User: The target is aminoglycoside nucleotidyltransferase from Actinomycetes, whose sequence here may be a single domain: MHTHMSELEVMTILDRLEGAGVTPWIDGGWGVDALLGRQTRAHGDLDIVIEQHQETAARVVLAQEGFAEVPMWFSTAVHTVWHHDDGRALDLHVVVLDEEGGGVYGDEGVYPAEGFEGRGTIGGRKVRCISAPVQIEFHRGYEERPQDRHDVLLLCQAFDLDIPNEYRN
The binder is a 71-residue minibinder, and its starting sequence, the first baseline, is: MSEALRRIREAAERQGGRYAVLFKRGFPEVTVMLKPKAEIDDPSVPPILLKVDEDDEDSVAAVIAEIEALQ

Folding the sequences together gives this model.
């Protein structure tokens, strides 16, 4: 059973999504590495953010690629978890862009418009991703696990951003 | 995790360990999701959702008070 989403597996699913007219923003750990332009650590899953009008096409692609939705106690209409029998895992996040460019995330909040300006690469492929400042701000709500510290410090260095207090040790 | 979220998690844990707790990313607020562990796999029981501004002590105190009032 897989315990990782590899670079090749990520690129494959992104190709299939793009072929179906779905253009995601890469979030989470793969989004961090995309911003940095290289894979800096192993990632257990892939997080993507899509616009609501593309959700049906995205779900079709995921099913065609062998993923099935796994209901989790925290799943909502805008946040679903998808697993493949071989251990690949993907979180799907759905937003509606408002007039200011913010991503309305159901009843759970709003992604700032600046978050959708992120650009990066995975395996030399240009991708959209959640921007470094927004990634850093979202990390402030979590435990300071080694991988979170790793990601935050690298982003702050690469983008010349202040390290949040909870990550300075 | 911020001290505010640590306090909130501890308040939930003081409810006899009965609740699963998860913080969901949002901007500017964090969503605190809670669900009784006994009902964790029952889709007819929705999770409890609380919004908190972790930089606003009144917001944090209000969320803690709501958690302490849970059965």
Every structure and every binding outcome discussed here is computed from modelled complexes of the two proteins, not measured. Trial 1 makes two edits, R to A at position 6 and M to L at position 33. In the baseline, R6 on helix 1 forms a salt bridge with the target's E144, and M33 on strand 2 lies against the target's W73 and F74. What happens?

Advisor: Predicted affinity stays about level, so the baseline is unchanged. A6 has no steady contact with the target, while L33 still covers W73 and F74. L and M are both hydrophobic, which probably makes that swap easy to absorb. The R6 salt bridge doesn't look essential, though the two edits were made together.

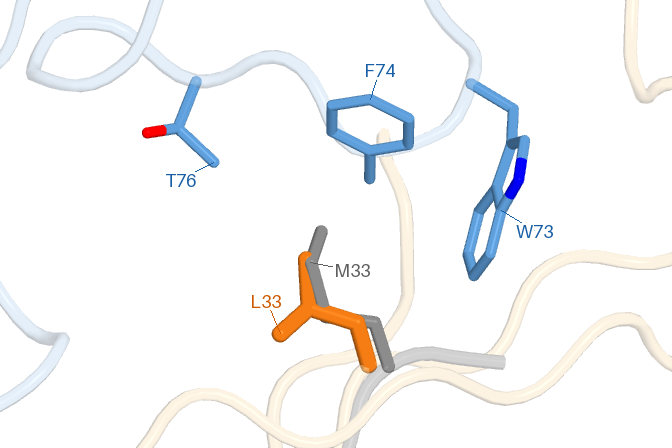
Close-up of M to L at position 33, with the old side chain in gray, the new one in orange and target residues W73, F74 and T76 in blue. In every panel, a dashed line is a polar contact in that particular model; a bond that most other predictions lack is treated as absent in the text.

User: Trial 2 changes G to Y at position 26 and E to D at position 54, both in loops. G26 only grazes the target's E108, and E54 only grazes its R140. Does either matter?

Advisor: The pair is predicted to boost binding, and both edits carry forward into the baseline. Y26 now rests against the target's Y105, E108, G109, Y111 and F138, whereas D54 has no steady contact. A likely reason is that an aromatic ring covers a surface that G, with no side chain, left bare. The trial can't separate the two edits.

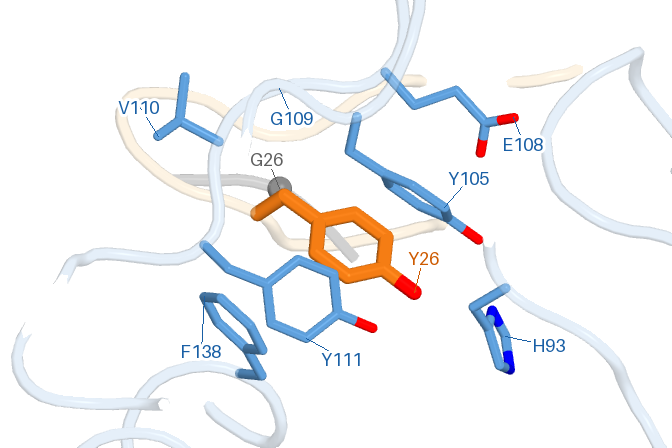
Close-up of G to Y at position 26, with target residues H93, Y105, E108, G109, V110, Y111 and F138.

User: Trial 3 tries a larger aromatic, Y to W at position 26, along with L to G at position 34. Y26 has the broad contacts just described, and L34 on strand 2 is only marginally in touch with the target's W73. How does it fare?

Advisor: It is far inferior by the score, and the baseline stands. The model doesn't settle on a reliable placement for this variant, so there are no new contacts to interpret. Whether W26, G34 or the combination is to blame stays open.

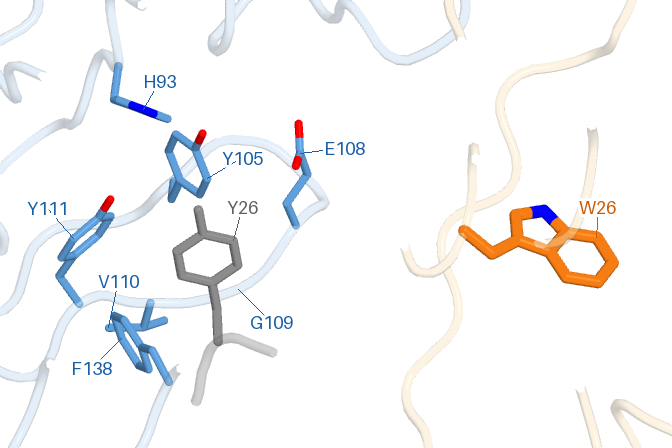
Close-up of Y to W at position 26, the variant laid onto the earlier design's pose, with target residues H93, Y105, E108, G109, V110, Y111 and F138.

User: In trial 4 the edits are R to Q at position 9 and F to L at position 27. R9, on helix 1, has a salt bridge with the target's E143. F27, in the loop beside Y26, shares a backbone-to-backbone hydrogen bond with the target's V110 and presses on its P112. What changes?

Advisor: Almost nothing in predicted affinity, so neither edit is kept. Q9 loses the salt bridge and finds no steady contact. L27 keeps both the backbone bond and the P112 contact, presumably because it is still hydrophobic.

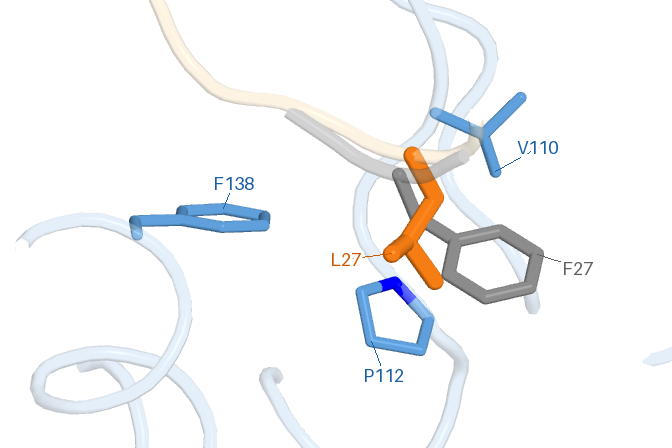
Close-up of F to L at position 27, with target residues V110, P112 and F138.

User: Trial 5 alters two neighbours in that loop: R to S at position 25 and Y to N at position 26. R25 lies along the target's F138 and R140 and hydrogen-bonds to the backbone of R140, despite the like charge. Y26 still covers its wide patch. Is the loop tolerant?

Advisor: Predicted affinity falls, and the baseline stays. S25 hydrogen-bonds to the backbone of the target's F138 and G141 and still touches F138. N26 reaches only E108, bonding to its backbone. The small, polar N probably can't replace the coverage of an aromatic ring, though S25 may share the blame.

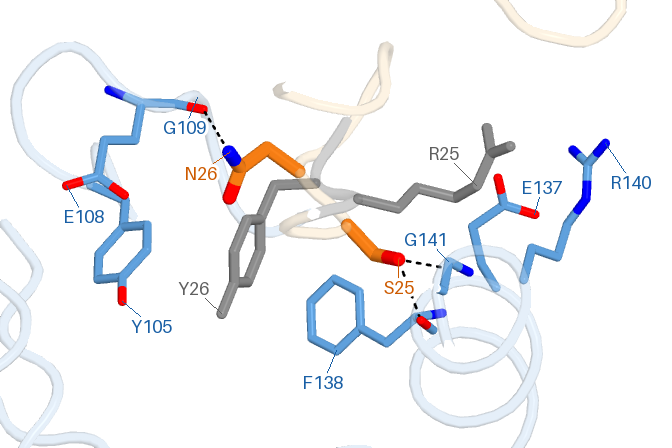
Close-up of R to S at position 25 and Y to N at position 26, with target residues Y105, E108, G109, E137, F138, R140 and G141.

User: Next, trial 6, on strand 2: L to I at position 34 and K to N at position 35. L34 has its slight contact with the target's W73, and K35 lies against that same residue. Does W73 notice?

Advisor: This variant is inferior by the score, so the baseline holds. Yet I34 still grazes W73 and N35 still rests on it. The listed contacts don't explain the drop.

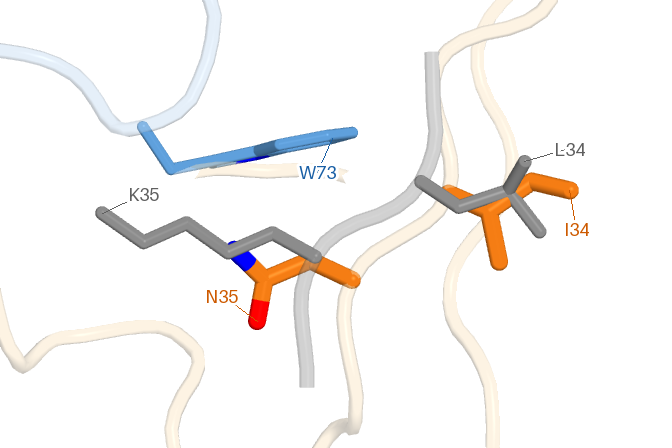
Close-up of L to I at position 34 and K to N at position 35, with target residue W73.

User: Trial 7 puts a flexible hydrophobic side chain in the loop, Y to M at position 26, and changes M to H at position 33. Y26 touches Y105, E108, G109, Y111 and F138 of the target; M33 touches W73 and F74. Can M stand in for Y?

Advisor: Not in this pairing: it is predicted to diminish binding, and the baseline remains. M26 keeps every listed contact except F138, and H33 keeps W73 but loses F74. Two binder residues gain contacts, T31 with the backbone of the target's E108 and K51 with E108 itself, without rescuing the result. The lost hydrophobic contacts may explain part of it.

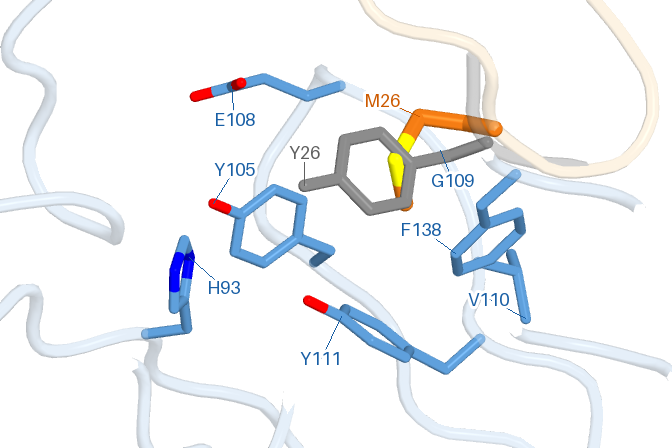
Close-up of Y to M at position 26, with target residues H93, Y105, E108, G109, V110, Y111 and F138.

User: Trial 8 edits M to E at position 1 and I to F at position 40. M1 sits against the target's Y142 and E143, and its backbone hydrogen-bonds to E144. I40, in a loop, leans on W73. What does the score say?

Advisor: Predicted affinity falls, and the baseline is kept. F40 still leans on W73. E1 still touches Y142 and E143 and hydrogen-bonds to the backbone of E143, but its negative charge now sits near that residue's own. That repulsion is a plausible cost. The R9 salt bridge with E143 also disappears.

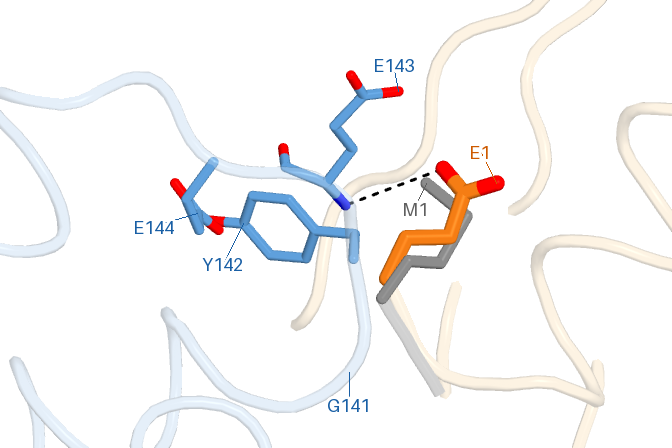
Close-up of M to E at position 1, with target residues G141, Y142, E143 and E144.

User: For trial 9, S becomes T at position 2 and L becomes Y at position 34. S2, near the start of the chain, has a faint contact with the target's G141, and L34 has its faint one with W73. Any effect?

Advisor: Yes, the variant is superior by the score, and both edits join the baseline. T2 lies against the target's R140 and shares a backbone-to-backbone hydrogen bond with it. Nearby, M1 gains a similar bond with Y142, and R6 gains a salt bridge with E144. R25, however, loses its contact with F138 and its bond to the backbone of R140. Y34 touches W73 no more than L34 did. The firmer hold at the chain's start probably helps, but the edits aren't separated.

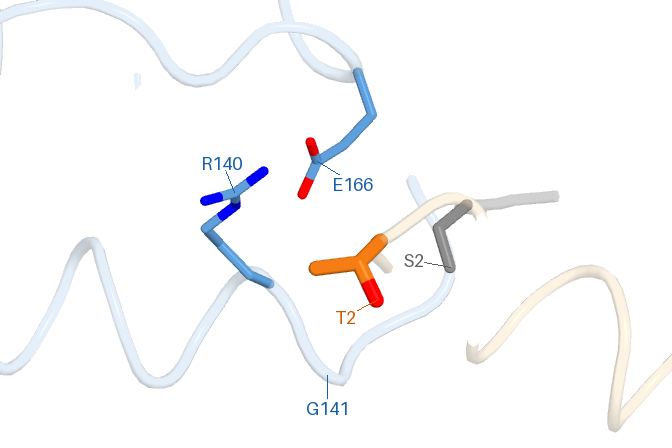
Close-up of S to T at position 2, with target residues R140, G141 and E166.

User: Trial 10 returns to position 9, now R to F, with L to M at position 49. R9 has its salt bridge with the target's E143; L49, on strand 3, has no steady contact. Is giving up the charge costly?

Advisor: Apparently not: predicted affinity rises, and both edits are carried forward. F9 only skims E143, and M49 only skims E108. These contacts don't account for the gain, nor do they show which edit brings it.

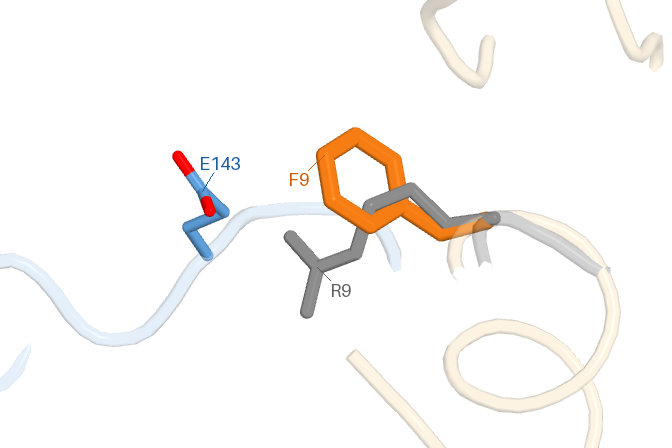
Close-up of R to F at position 9, with target residue E143.

User: Trial 11 works around W73, with L to F at position 22 and P to A at position 47. L22, on strand 1, covers the target's W73 and F74, and P47, in a loop, lies on W73. Does a bigger ring help?

Advisor: The pair is inferior by the score, and the baseline doesn't move. F22 still meets W73 and F74, and A47 still meets W73, so the contacts offer no explanation.

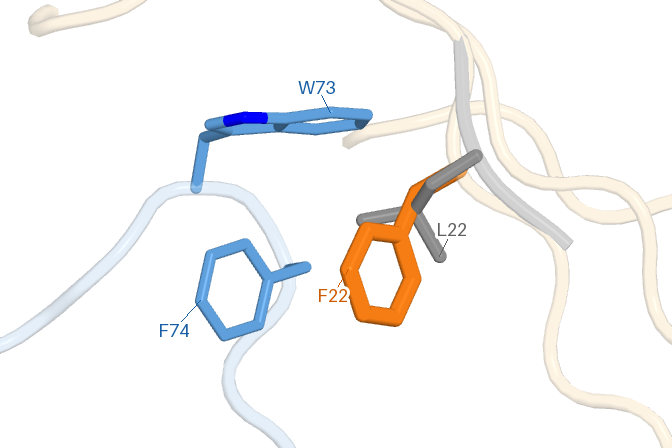
Close-up of L to F at position 22, with target residues W73 and F74.

User: In trial 12, L goes to I at position 5 and F to N at position 27. L5, on helix 1, lightly meets the target's R140 and G141. F27 now lies against P112, E137 and F138 and keeps its backbone bond with V110. Would a polar residue do there?

Advisor: Binding is predicted to diminish by a large margin, so neither edit is adopted. N27 keeps the backbone bond but touches only V110, and I5 only grazes G141. Elsewhere, K24 loses its hydrogen bond to the backbone of the target's F74. Trading a hydrophobic ring for a small polar side chain is a likely cause, although I5 came with it.

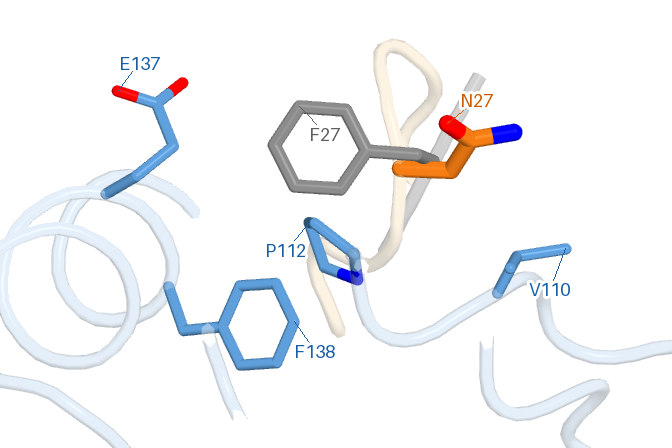
Close-up of F to N at position 27, with target residues V110, P112, E137 and F138.

User: Trial 13 edits both loop aromatics: Y to E at position 26 and F to Y at position 27. Y26 covers Y105, G109, Y111 and F138 of the target, and F27 has the contacts just given. What becomes of the loop?

Advisor: Predicted affinity falls steeply, and the baseline stays. The binder takes a different pose, in which E26 has no steady contact and Y27 hydrogen-bonds to the target's E114. A charged E is probably a poor replacement for a ring on this largely aromatic patch, but the two edits can't be told apart.

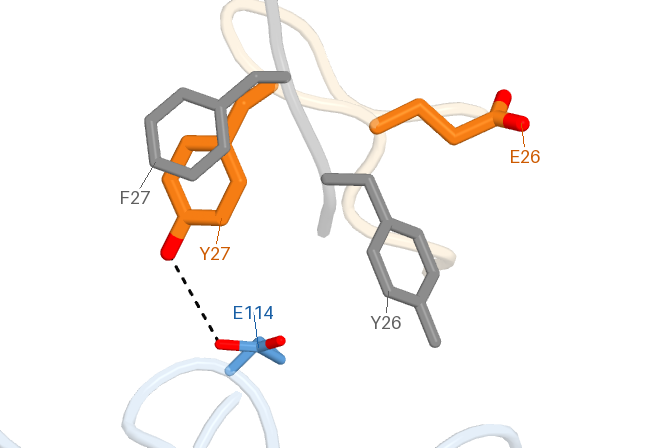
Close-up of Y to E at position 26 and F to Y at position 27, the old binder laid onto the new pose, with target residue E114.

User: Trial 14 keeps the positive charge with R to K at position 25, and changes V to L at position 21. R25 has a salt bridge with the target's E137, hydrogen-bonds to that residue's backbone and lies on R140 and G141. V21, on strand 1, only brushes W73. Is K equivalent?

Advisor: The variant is far inferior by the score, and the baseline is retained. The pose shifts: K25 now lies over G109, V110, Y111 and F138 without the E137 salt bridge, and L21 moves onto G141 and Y142. M1 and T2 lose their backbone bonds to the target. Since K has the same charge as R, charge alone can't explain the result.

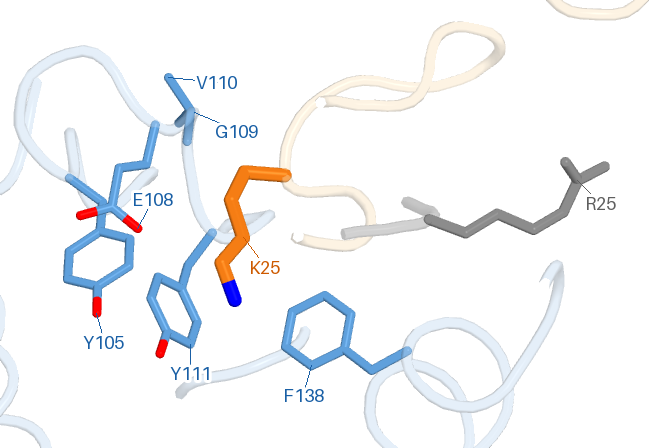
Close-up of R to K at position 25, the old binder laid onto the new pose, with target residues Y105, E108, G109, V110, Y111 and F138.

User: Trial 15 repeats R to K at position 25, this time with A to V at position 20. A20, on strand 1, sits against the target's W73, and R25 has the same contacts as before. Does the new partner change things?

Advisor: Predicted affinity again drops sharply, and the baseline stands. This time the model can't place the binder dependably, so the contacts can't say why. K25 has now fared badly with two different partners, which is suggestive but doesn't isolate it.

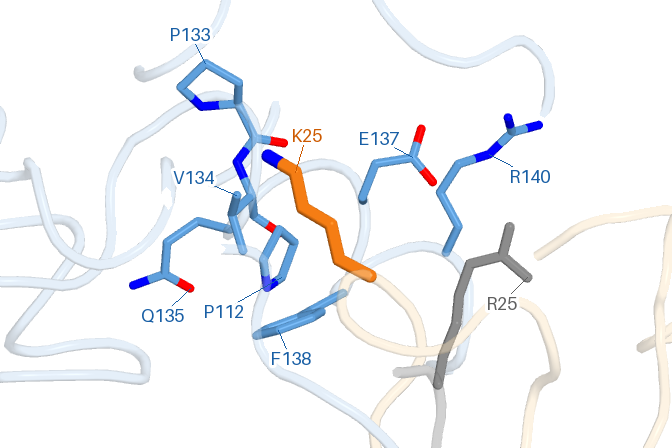
Close-up of R to K at position 25, the variant laid onto the earlier design's pose, with target residues P112, P133, V134, Q135, E137, F138 and R140.

User: Trial 16 restores two starting residues: T to S at position 2 and Y to G at position 26. T2 has its contact and backbone bond with the target's R140, and Y26 its aromatic patch. Are they still needed?

Advisor: It seems at least one is, because the reversal is predicted to diminish binding greatly. The baseline keeps T2 and Y26. No trustworthy pose emerges, so the new contacts are unknown; losing the ring at position 26 is a reasonable suspect.

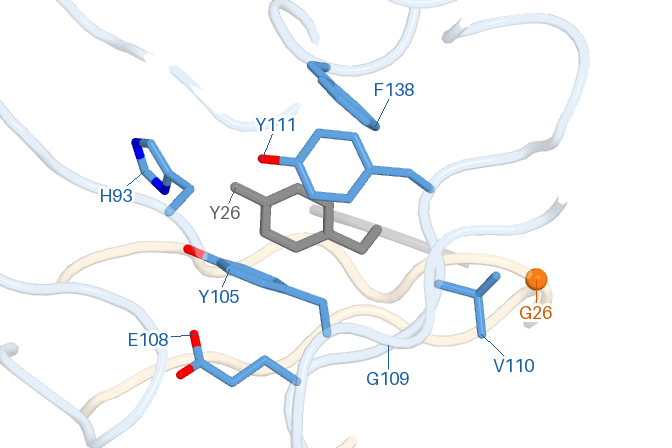
Close-up of Y to G at position 26, the variant laid onto the earlier design's pose, with target residues H93, Y105, E108, G109, V110, Y111 and F138.

User: Trial 17 pairs M to F at position 1 with Y to A at position 26. M1 touches the target's G141, Y142 and E143 and has backbone bonds with Y142 and E144. Y26 is as before. Which contacts survive?

Advisor: All of those at position 1 do, yet the variant is far inferior by the score and the baseline stays. A26 touches only G109, and R25 loses its hydrogen bond to the backbone of E137. The small A probably leaves much of the aromatic patch uncovered, though F1 isn't cleared of blame.

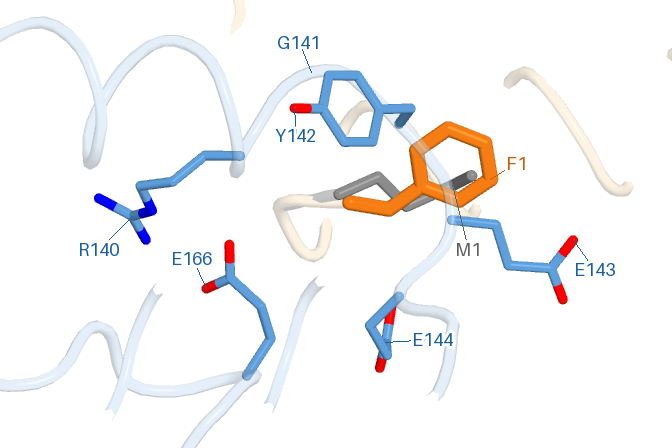
Close-up of M to F at position 1, with target residues R140, G141, Y142, E143, E144 and E166.

User: Which design is the overall best, then?

Advisor: The baseline set in trial 10. It carries S to T at position 2, R to F at 9, G to Y at 26, L to Y at 34, L to M at 49 and E to D at 54. It is far superior to the start by the score, and its modelled interface is confident. Its sequence is: MTEALRRIFEAAERQGGRYAVLFKRYFPEVTVMYKPKAEIDDPSVPPIMLKVDDDDEDSVAAVIAEIEALQ

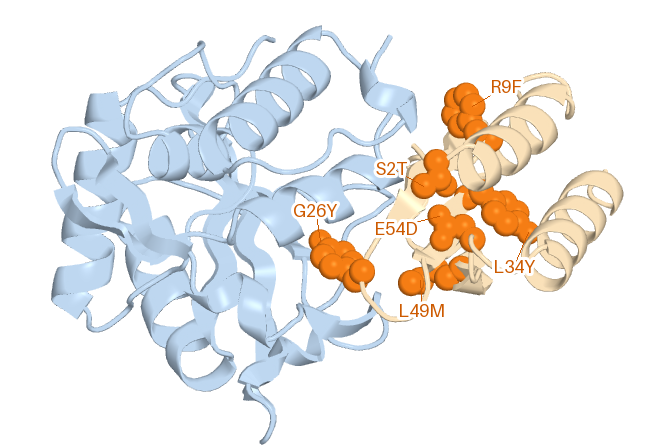
The whole final complex, with the target in pale blue, the binder in pale orange and the side chains that differ from the start as orange spheres.

User: What does this target want from a binder?

Advisor: Above all, the predictions favor an aromatic side chain at position 26, and specifically Y, against the target's Y105, G109, Y111 and F138. G, A, N, M, E and W all score worse there, though each came with another edit. Position 27 favors a hydrophobic residue: L about matches F, while the variants with N or Y do much worse. At position 25, R is favored for its contacts with E137, R140 and G141; the variants with S or K all lose ground.

The target's W73 and F74 want a mostly hydrophobic cover, supplied by A20, L22, M33, I40 and P47, with K35 also on W73. L is tolerated at position 33, but the other edits tried at these positions come out worse, always in pairs. At the start of the chain, M1 and T2 suit the stretch from R140 to E144, and an acidic residue at position 1 looks unwise beside E143.

Not every salt bridge earns its place. Trials that remove R6 or R9 show no predicted loss, and F9 arrives with a gain. K24, which pairs with the target's E108 and hydrogen-bonds to H79, and K51, which bonds to the backbone of D107, were never edited, so their worth is untested. The predictions favor keeping the loop at 25 to 27 intact and avoiding small, polar or acidic replacements at position 26.